# Side-chain substitutions in a minibinder directed at an SH2 domain

The site on this SH2 domain-containing protein posed a problem of mixed chemistry: a helical binder had to cover exposed hydrophobic side chains while accommodating both basic and acidic groups around them. All structures and effects on binding described here were computed, and none was tested experimentally.

Target sequence: MQKTQQEPALVVWFALPYRCSGVCFSVIHRTQVWFHGRIMREESHKMIIQQGQVDGLFLLRDSQSNPKAFVLTLCHHQKIKHFQILPCEEDGQVFFSLDDGATKFTDLIHLVEFYQLNRGVLPCKLKHPCTAVAL

Starting binder sequence: NSNLSYAEMRRRFKEEAERAQTLDELRRIYRVYSARAAGRSDAAALSLDLAELFMNASSRLNDEMERRP

Modelled complex:
Amino acid sequence: MQKTQQEPALVVWFALPYRCSGVCFSVIHRTQVWFHGRIMREESHKMIIQQGQVDGLFLLRDSQSNPKAFVLTLCHHQKIKHFQILPCEEDGQVFFSLDDGATKFTDLIHLVEFYQLNRGVLPCKLKHPCTAVAL
Amino acid sequence: NSNLSYAEMRRRFKEEAERAQTLDELRRIYRVYSARAAGRSDAAALSLDLAELFMNASSRLNDEMERRP
Repeated sequence: MQKTQQEPALVVWFALPYRCSGVCFSVIHRTQVWFHGRIMREESHKMIIQQGQVDGLFLLRDSQSNPKAFVLTLCHHQKIKHFQILPCEEDGQVFFSLDDGATKFTDLIHLVEFYQLNRGVLPCKLKHPCTAVAL
Repeated sequence: NSNLSYAEMRRRFKEEAERAQTLDELRRIYRVYSARAAGRSDAAALSLDLAELFMNASSRLNDEMERRP
């Protein structure tokens, strides 16, 4: 029951991140249809296959090997590829990147939105969210 | 090494990236080559080529790491 002991100053501090990074979107981000938390690599394969294994079908998940990282799972040419998304720090700020900081994002929602519009270094754009229930 | 041809820079990075055994090792190699590329007249093209090679190698290493018991 820690919520009743939060100091007002601490609450104000989290409101500032709300303005900068869309803290509400970070919470909504964890419920995004393409984000599946701690599912195993094998489960991500099953999901991609069950939803048609089409180019651009993708999901994000927690990394099993690195607790600070996330994984983008992406289908291209019938192959399922896994790309690590790492936090990186620059001037006291934490960003996320697929390419070791060459392209940086403040959160995973911005990362997905960017790669839905730009192939960048990926084999294809993120075209189709892989959901827990086929849409 | 900043005076190497585009092709030789690409070739050396590809070989080192393919030999990398961990993602940390691969990232260290990538940072070195990215810094070398940044000062060249062909920096934009070379940096993109290095990034694609990095992504291929990182995907392979991540997949190998996740398949291990």

The 69-residue binder met the target with its second and third helices. Each variant was compared with the parent sequence, meaning the best design at that point.

## 1. Binder position 55

The first variant carried tryptophan in place of Met55, a third-helix residue that lay against the target's Phe83, Leu98 and Val121. When this mutation was introduced, predicted binding declined sharply, and it was discarded. No reliable binding arrangement emerged, suggesting that the rigid indole was too bulky for a patch that accommodated flexible methionine.

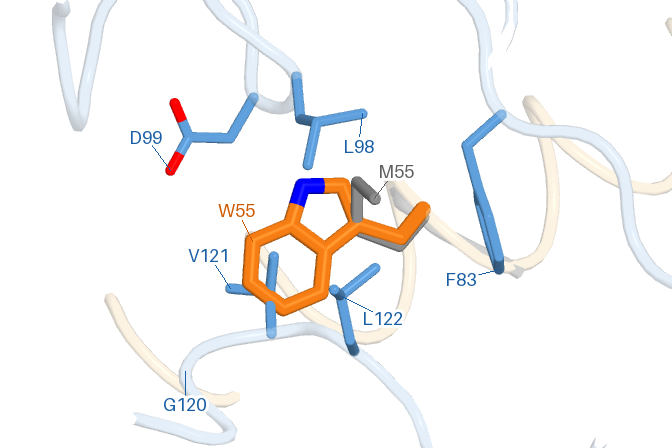
Tryptophan (orange) in place of Met55 (gray), overlaid on the parent's pose, with target residues (blue) including Phe83, Leu98 and Val121. Dashes in these pictures mark polar contacts in a single prediction; some don't hold up in repeat predictions, and the text doesn't count them.

## 2. Binder position 56

Glutamate was tested in place of Asn56, which made no consistent target contact from the third helix. Computed affinity turned out higher, and the mutation was carried forward. Glu56 formed a salt bridge with the target's Lys81. That pairing may have contributed, as may glutamate's greater tendency to form helices.

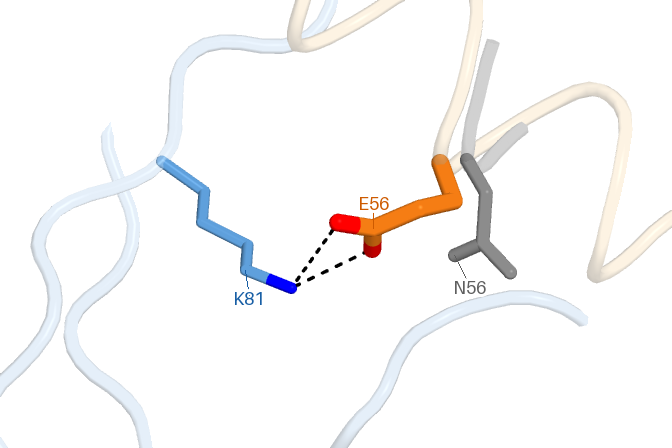
Glutamate in place of Asn56, with target Lys81.

## 3. Binder position 52

Arginine was put in place of Glu52, a third-helix residue salt-bridged to the target's Arg119. Per the model, binding moved upward, and this variant became the parent sequence. Despite the neighboring positive charge, Arg52 rested against target Arg119 and Val121 and hydrogen-bonded to the backbone of Gly120. These interactions apparently outweighed the repulsion and the lost ion pair.

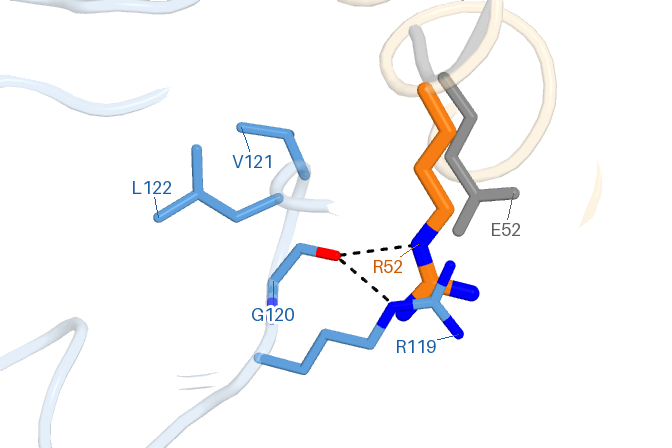
Arginine in place of Glu52, with target Arg119, Gly120 and Val121.

## 4. Binder positions 23 and 52

This variant combined proline in place of Leu23, which grazed target Gln84, with glutamate in place of Arg52, which engaged the target's Arg119 to Val121 loop. The mutations severely compromised predicted affinity and were dropped.

Glu52 regained its salt bridge, Pro23 made no stable contact, and the binder's Arg27 and Ala51 lost contacts with target Gln84 and Val121, respectively. Reversing the preceding gain probably cost something, and proline may also have distorted the second helix, although it was not tested alone.

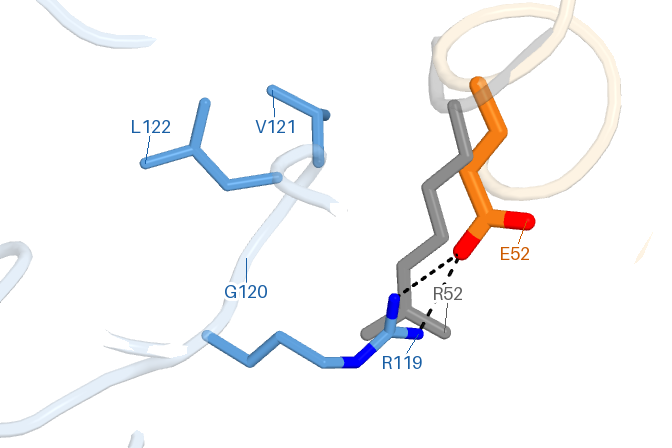
Glutamate in place of Arg52, with target Arg119, Gly120 and Val121.

## 5. Binder position 66

Tyrosine was tried in place of Glu66, which lay against target Arg41 and formed a salt bridge with target Arg61 late in the third helix. When it entered the parent sequence, modeled binding declined steeply, so glutamate stayed. The variant could not be placed reliably on the target. A large neutral ring was presumably a poor substitute for a carboxylate beside two arginines.

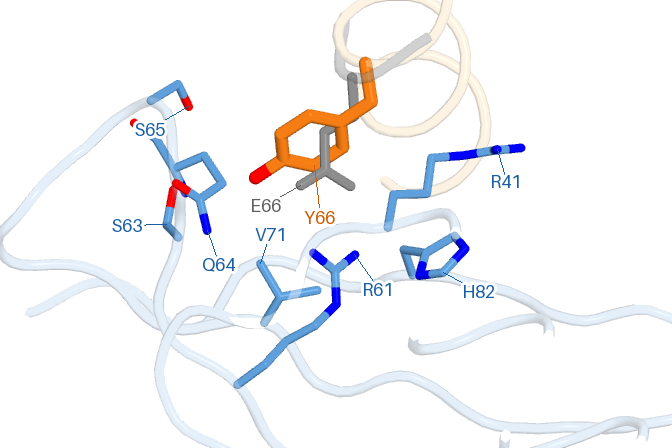
Tyrosine in place of Glu66, overlaid on the parent's pose, with target Arg41 and Arg61 among the residues drawn.

## 6. Binder position 56

Leucine was put in place of Glu56, which had no persistent target contact in the model of this parent. Predicted affinity turned out far lower, and glutamate was retained. Leu56 leaned on the target's Lys81. A purely hydrocarbon side chain may have suited this charged neighborhood poorly, but the contacts did not explain the size of the loss.

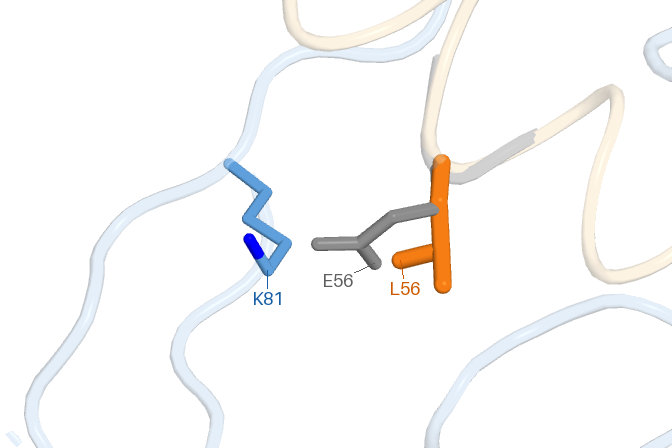
Leucine in place of Glu56, with target Lys81.

## 7. Binder position 31

The next variant had histidine in place of Arg31, a second-helix salt-bridge partner of the target's Asp100. Per the model, binding moved downward, and arginine was kept. His31 only brushed Asp100, and the binder's Arg27 and Asn62 lost hydrogen bonds to target Gln84. Shorter and mostly uncharged, histidine probably could not replace the ion pair.

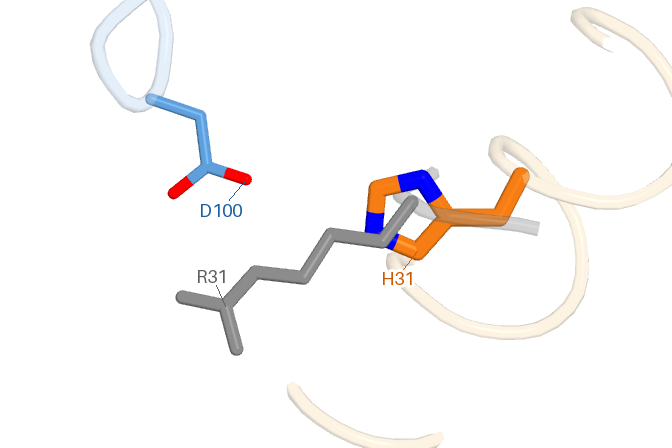
Histidine in place of Arg31, with target Asp100.

## 8. Binder position 68

Lysine was tested in place of Arg68, which ended the third helix without a regular target partner. The mutation spared predicted affinity but was not adopted. Lysine likewise made no lasting contact, so the exchange kept the charge at a position that seemed to contribute little.

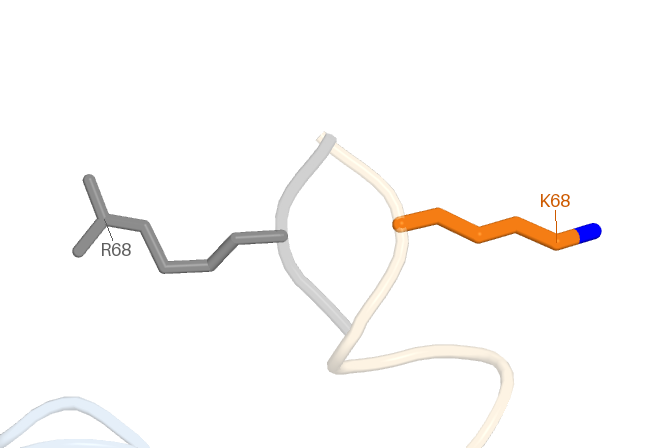
Lysine in place of Arg68, with the parent overlaid on the new pose and no target residue near enough to draw.

## 9. Binder positions 34 and 69

Arginine in place of Ser34, on the second helix, was paired with glutamine in place of the terminal Pro69. Neither original residue consistently touched the target. When both mutations were introduced, predicted binding improved, and both were carried forward.

Arg34 formed a salt bridge with target Asp100 and hydrogen bonds to the backbone of Asp99 and Asp100, whereas Gln69 found no stable partner. Arginine's reach into this acidic loop was the likelier cause, although neither mutation was tested separately.

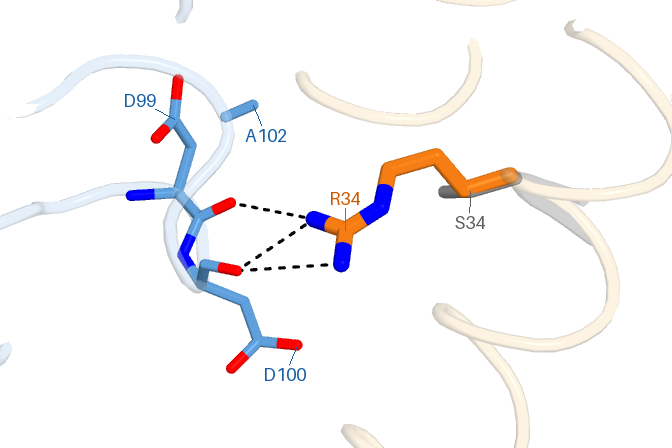
Arginine in place of Ser34, with target Asp99, Asp100 and Ala102.

## 10. Binder position 52

Glutamine was put in place of Arg52, which contacted the target's Arg119, Gly120 and Val121. Computed affinity turned out lower, and the parent sequence stood. Gln52 kept only the Val121 contact, and the hydrogen bond from binder Arg27 to target Gln84 disappeared. Although a hydrogen-bond donor, glutamine seemed too short to engage the loop as arginine had.

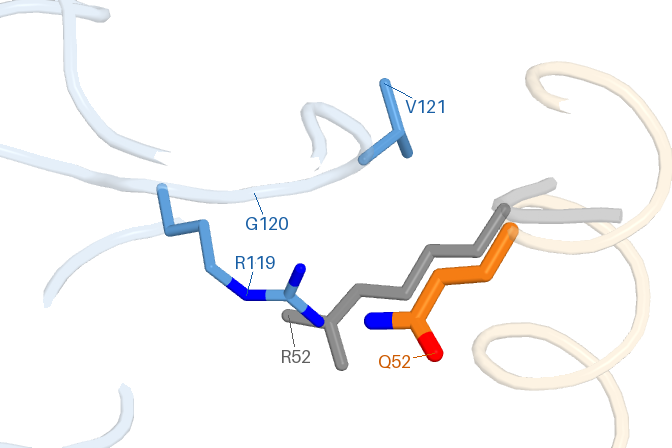
Glutamine in place of Arg52, with target Arg119, Gly120 and Val121.

## 11. Binder position 52

Serine was then tried in place of Arg52, the hydrogen-bond donor to the target's Gly120 backbone. Modeled binding moved downward relative to the parent sequence, which was retained. Ser52 merely skimmed target Val121, suggesting that a small polar group could not span the gap to this loop.

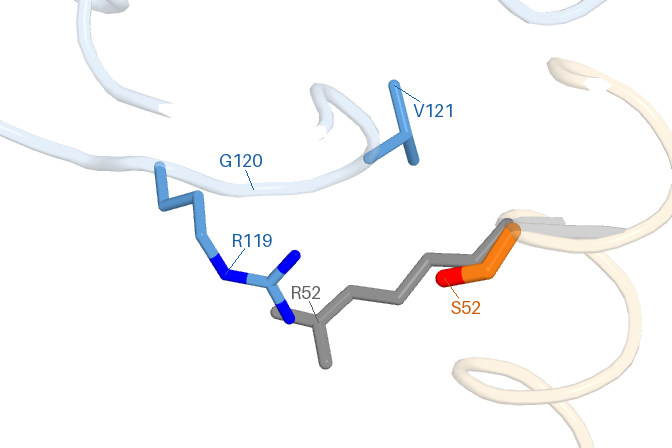
Serine in place of Arg52, with target Arg119, Gly120 and Val121.

## 12. Binder position 65

This variant carried glutamate in place of Met65, a third-helix residue in marginal contact with the target's Ser65 and Gln84. The mutation left predicted affinity about the same and was not kept. The binder's Glu65 and Gln69 both settled against target Ser65, but this added contact with a polar loop apparently brought little net benefit.

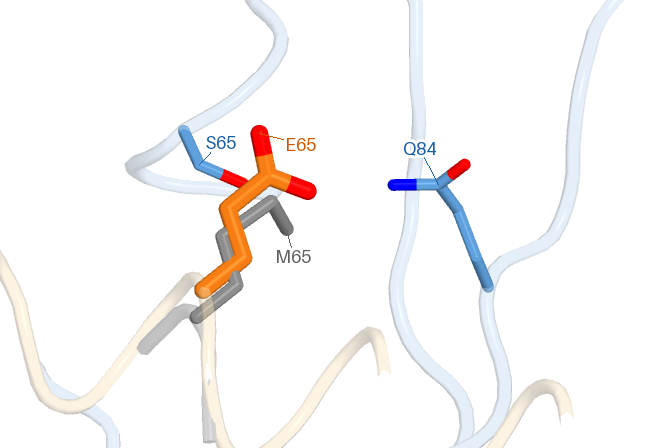
Glutamate in place of Met65, with target Ser65 and Gln84.

## 13. Binder positions 34 and 66

Histidine in place of Arg34, which engaged target Asp99 and Asp100, accompanied tyrosine in place of Glu66, which met target Arg41 and Arg61. When the pair was introduced, computed binding declined greatly, and both were rejected.

His34 made no sustained contact, and Tyr66 lay against Arg41 without the bridge to Arg61. In the binder, Asn62 gained a hydrogen bond to target Arg41, Arg67 left that residue, and Arg27 lost its bond to target Gln84. Tyrosine alone had been very damaging in variant 5 and may have sufficed here, leaving histidine's share uncertain.

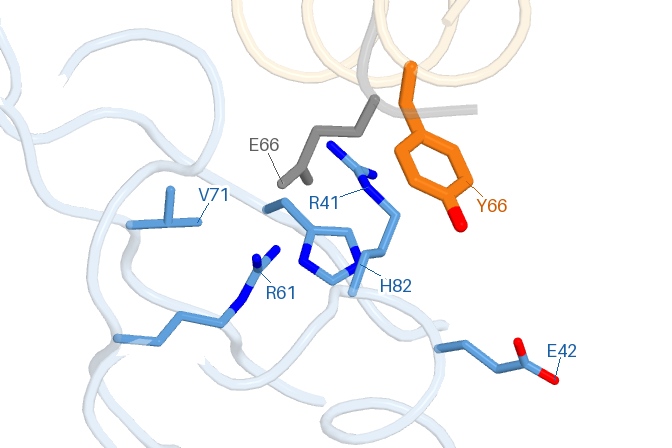
Tyrosine in place of Glu66, with target residues including Arg41, Arg61 and His82.

## 14. Binder position 67

Aspartate was tested in place of Arg67, which rested against the target's Arg41 despite their like charges. Predicted affinity turned out lower, so arginine remained. Asp67 formed neither a salt bridge nor any other durable target contact. It was probably too short to exploit the opposite charge, and arginine's packing was forfeited.

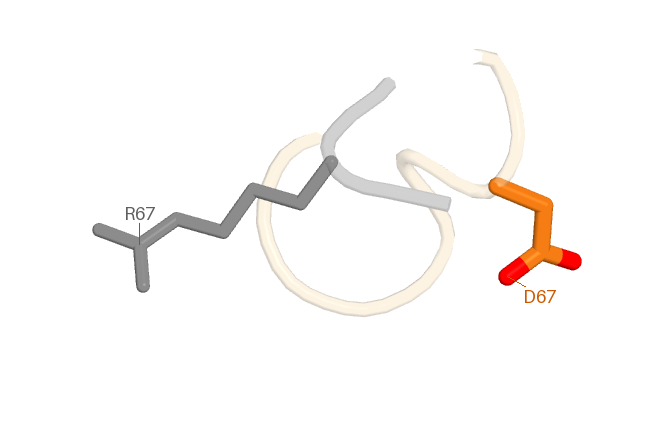
Aspartate in place of Arg67, with the parent overlaid on the new pose and no target residue near enough to draw.

## 15. Binder position 52

Threonine was put in place of Arg52, which lay along the target's Arg119 to Val121 loop. Per the model, binding moved downward, and the mutation was set aside. Thr52 had no consistent target contact. As with glutamine and serine, insufficient reach was a plausible explanation.

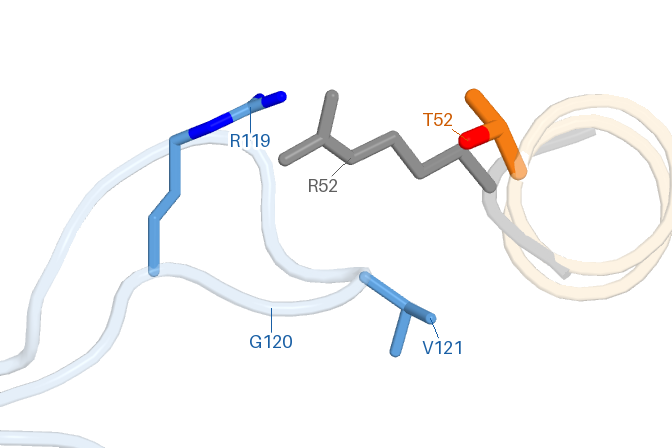
Threonine in place of Arg52, with target Arg119, Gly120 and Val121.

## 16. Binder position 59

Glutamine was tried in place of Ser59, a third-helix residue that touched target Phe83 and hydrogen-bonded to the backbone of target His82. The mutation badly compromised predicted affinity and was discarded.

Gln59 lay against target Lys81 and Phe83 without the backbone bond. Binder Phe54 gained contact with target Asp100, but binder Arg27, Ala51 and Arg52 lost interactions with target Gln84, Val121 and Arg119, respectively. These scattered changes suggested that the longer side chain shifted the helix where it ran close to the target strand.

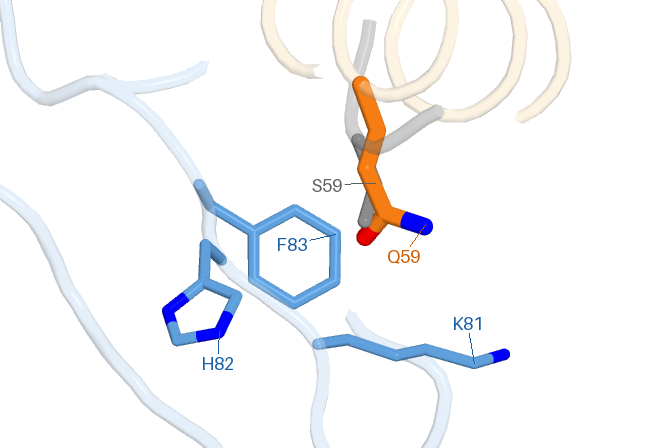
Glutamine in place of Ser59, with target Lys81, His82 and Phe83.

## 17. Binder position 54

This variant had tyrosine in place of Phe54, which met the target's Asp99 from the third helix. When the mutation was introduced, modeled binding held roughly steady, and phenylalanine was kept. Tyr54 touched both Asp99 and Asp100 of the target. The shared ring probably did the work, with the hydroxyl simply tolerated.

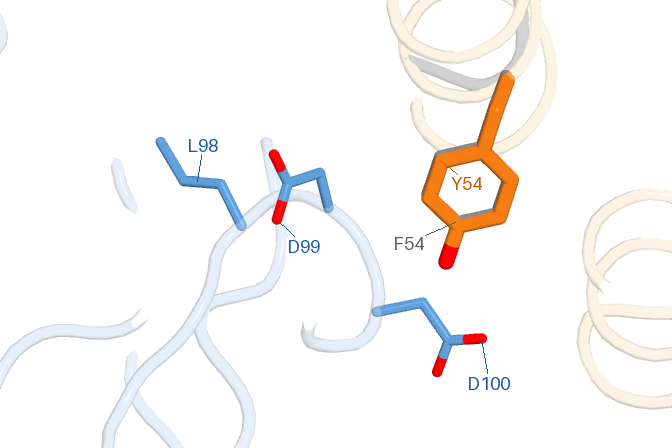
Tyrosine in place of Phe54, with target Leu98, Asp99 and Asp100.

## 18. Binder position 62

Valine was put in place of Asn62, which in this parent made only glancing contact with the target's Val71, His82 and Gln84. Computed affinity turned out higher, and the variant became the parent sequence. Val62 sat against target His82. A compact nonpolar group may have covered that surface without the cost of desolvating an unpaired amide.

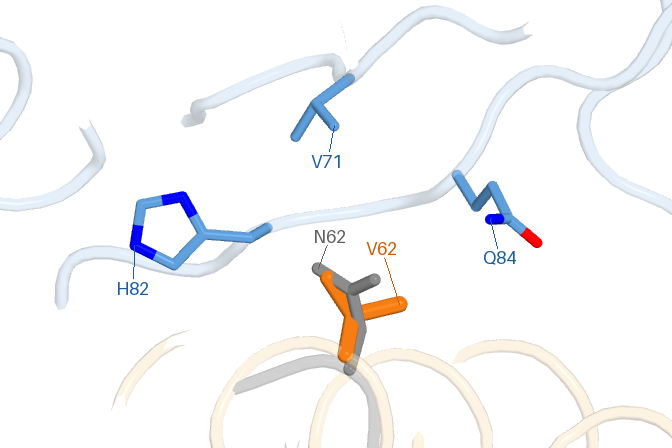
Valine in place of Asn62, with target Val71, His82 and Gln84.

## 19. Binder position 56

Tyrosine was tested in place of Glu56, which in this parent formed a salt bridge with the target's Lys81. Per the model, binding moved neither clearly up nor down, and glutamate stayed. Tyr56 only grazed Lys81, so the salt bridge appeared dispensable. The contacts did not explain why tyrosine was tolerated when leucine had not been.

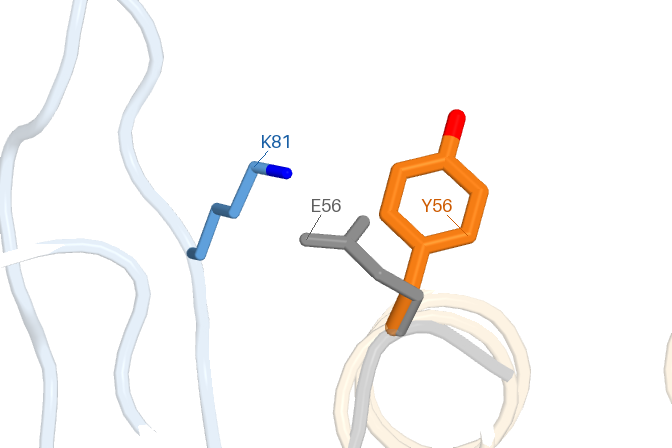
Tyrosine in place of Glu56, with target Lys81.

## The best design and the target's preferences

The best design was variant 18, whose predicted binding far exceeded that of the start and whose interface was modeled with confidence. It carried the substituted residues Arg34, Arg52, Glu56, Val62 and Gln69.

Final binder sequence: NSNLSYAEMRRRFKEEAERAQTLDELRRIYRVYRARAAGRSDAAALSLDLARLFMEASSRLVDEMERRQ

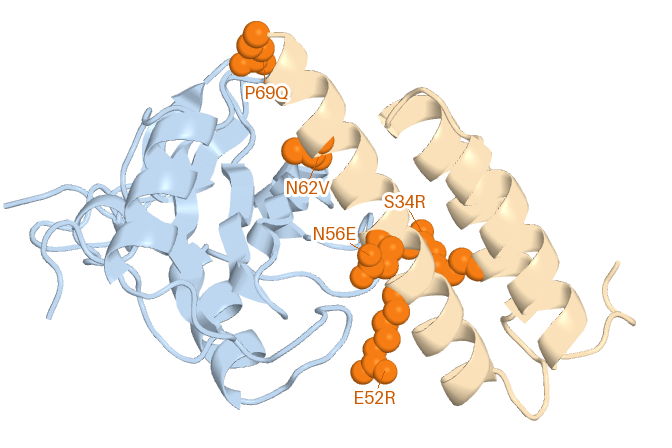
The final complex, with the target pale blue, the binder pale orange and side chains differing from the start as orange spheres.

At the center of the interface, the predictions favored a closely fitting third helix: flexible Met55 on the target's hydrophobic patch, small Ser59 against target Phe83, and compact Val62 on target His82. Around it, they favored arginines at binder positions 31 and probably 34 facing target Asp100, and a carboxylate at 66 facing target Arg61. Arginine was also preferred at 52 and 67, where reach seemed to matter more than nearby like charge. The binder's Arg27, Tyr30, Ala51 and Asp63 made further contacts but were not varied.

Position 54 accepted phenylalanine or tyrosine, 56 accepted glutamate or tyrosine, and 65 and 68 tolerated the exchanges tried. The predictions disfavored added bulk at 55 or 59, tyrosine at 66, leucine at 56, shorter side chains at 31, 52 or 67, and possibly proline in the second helix.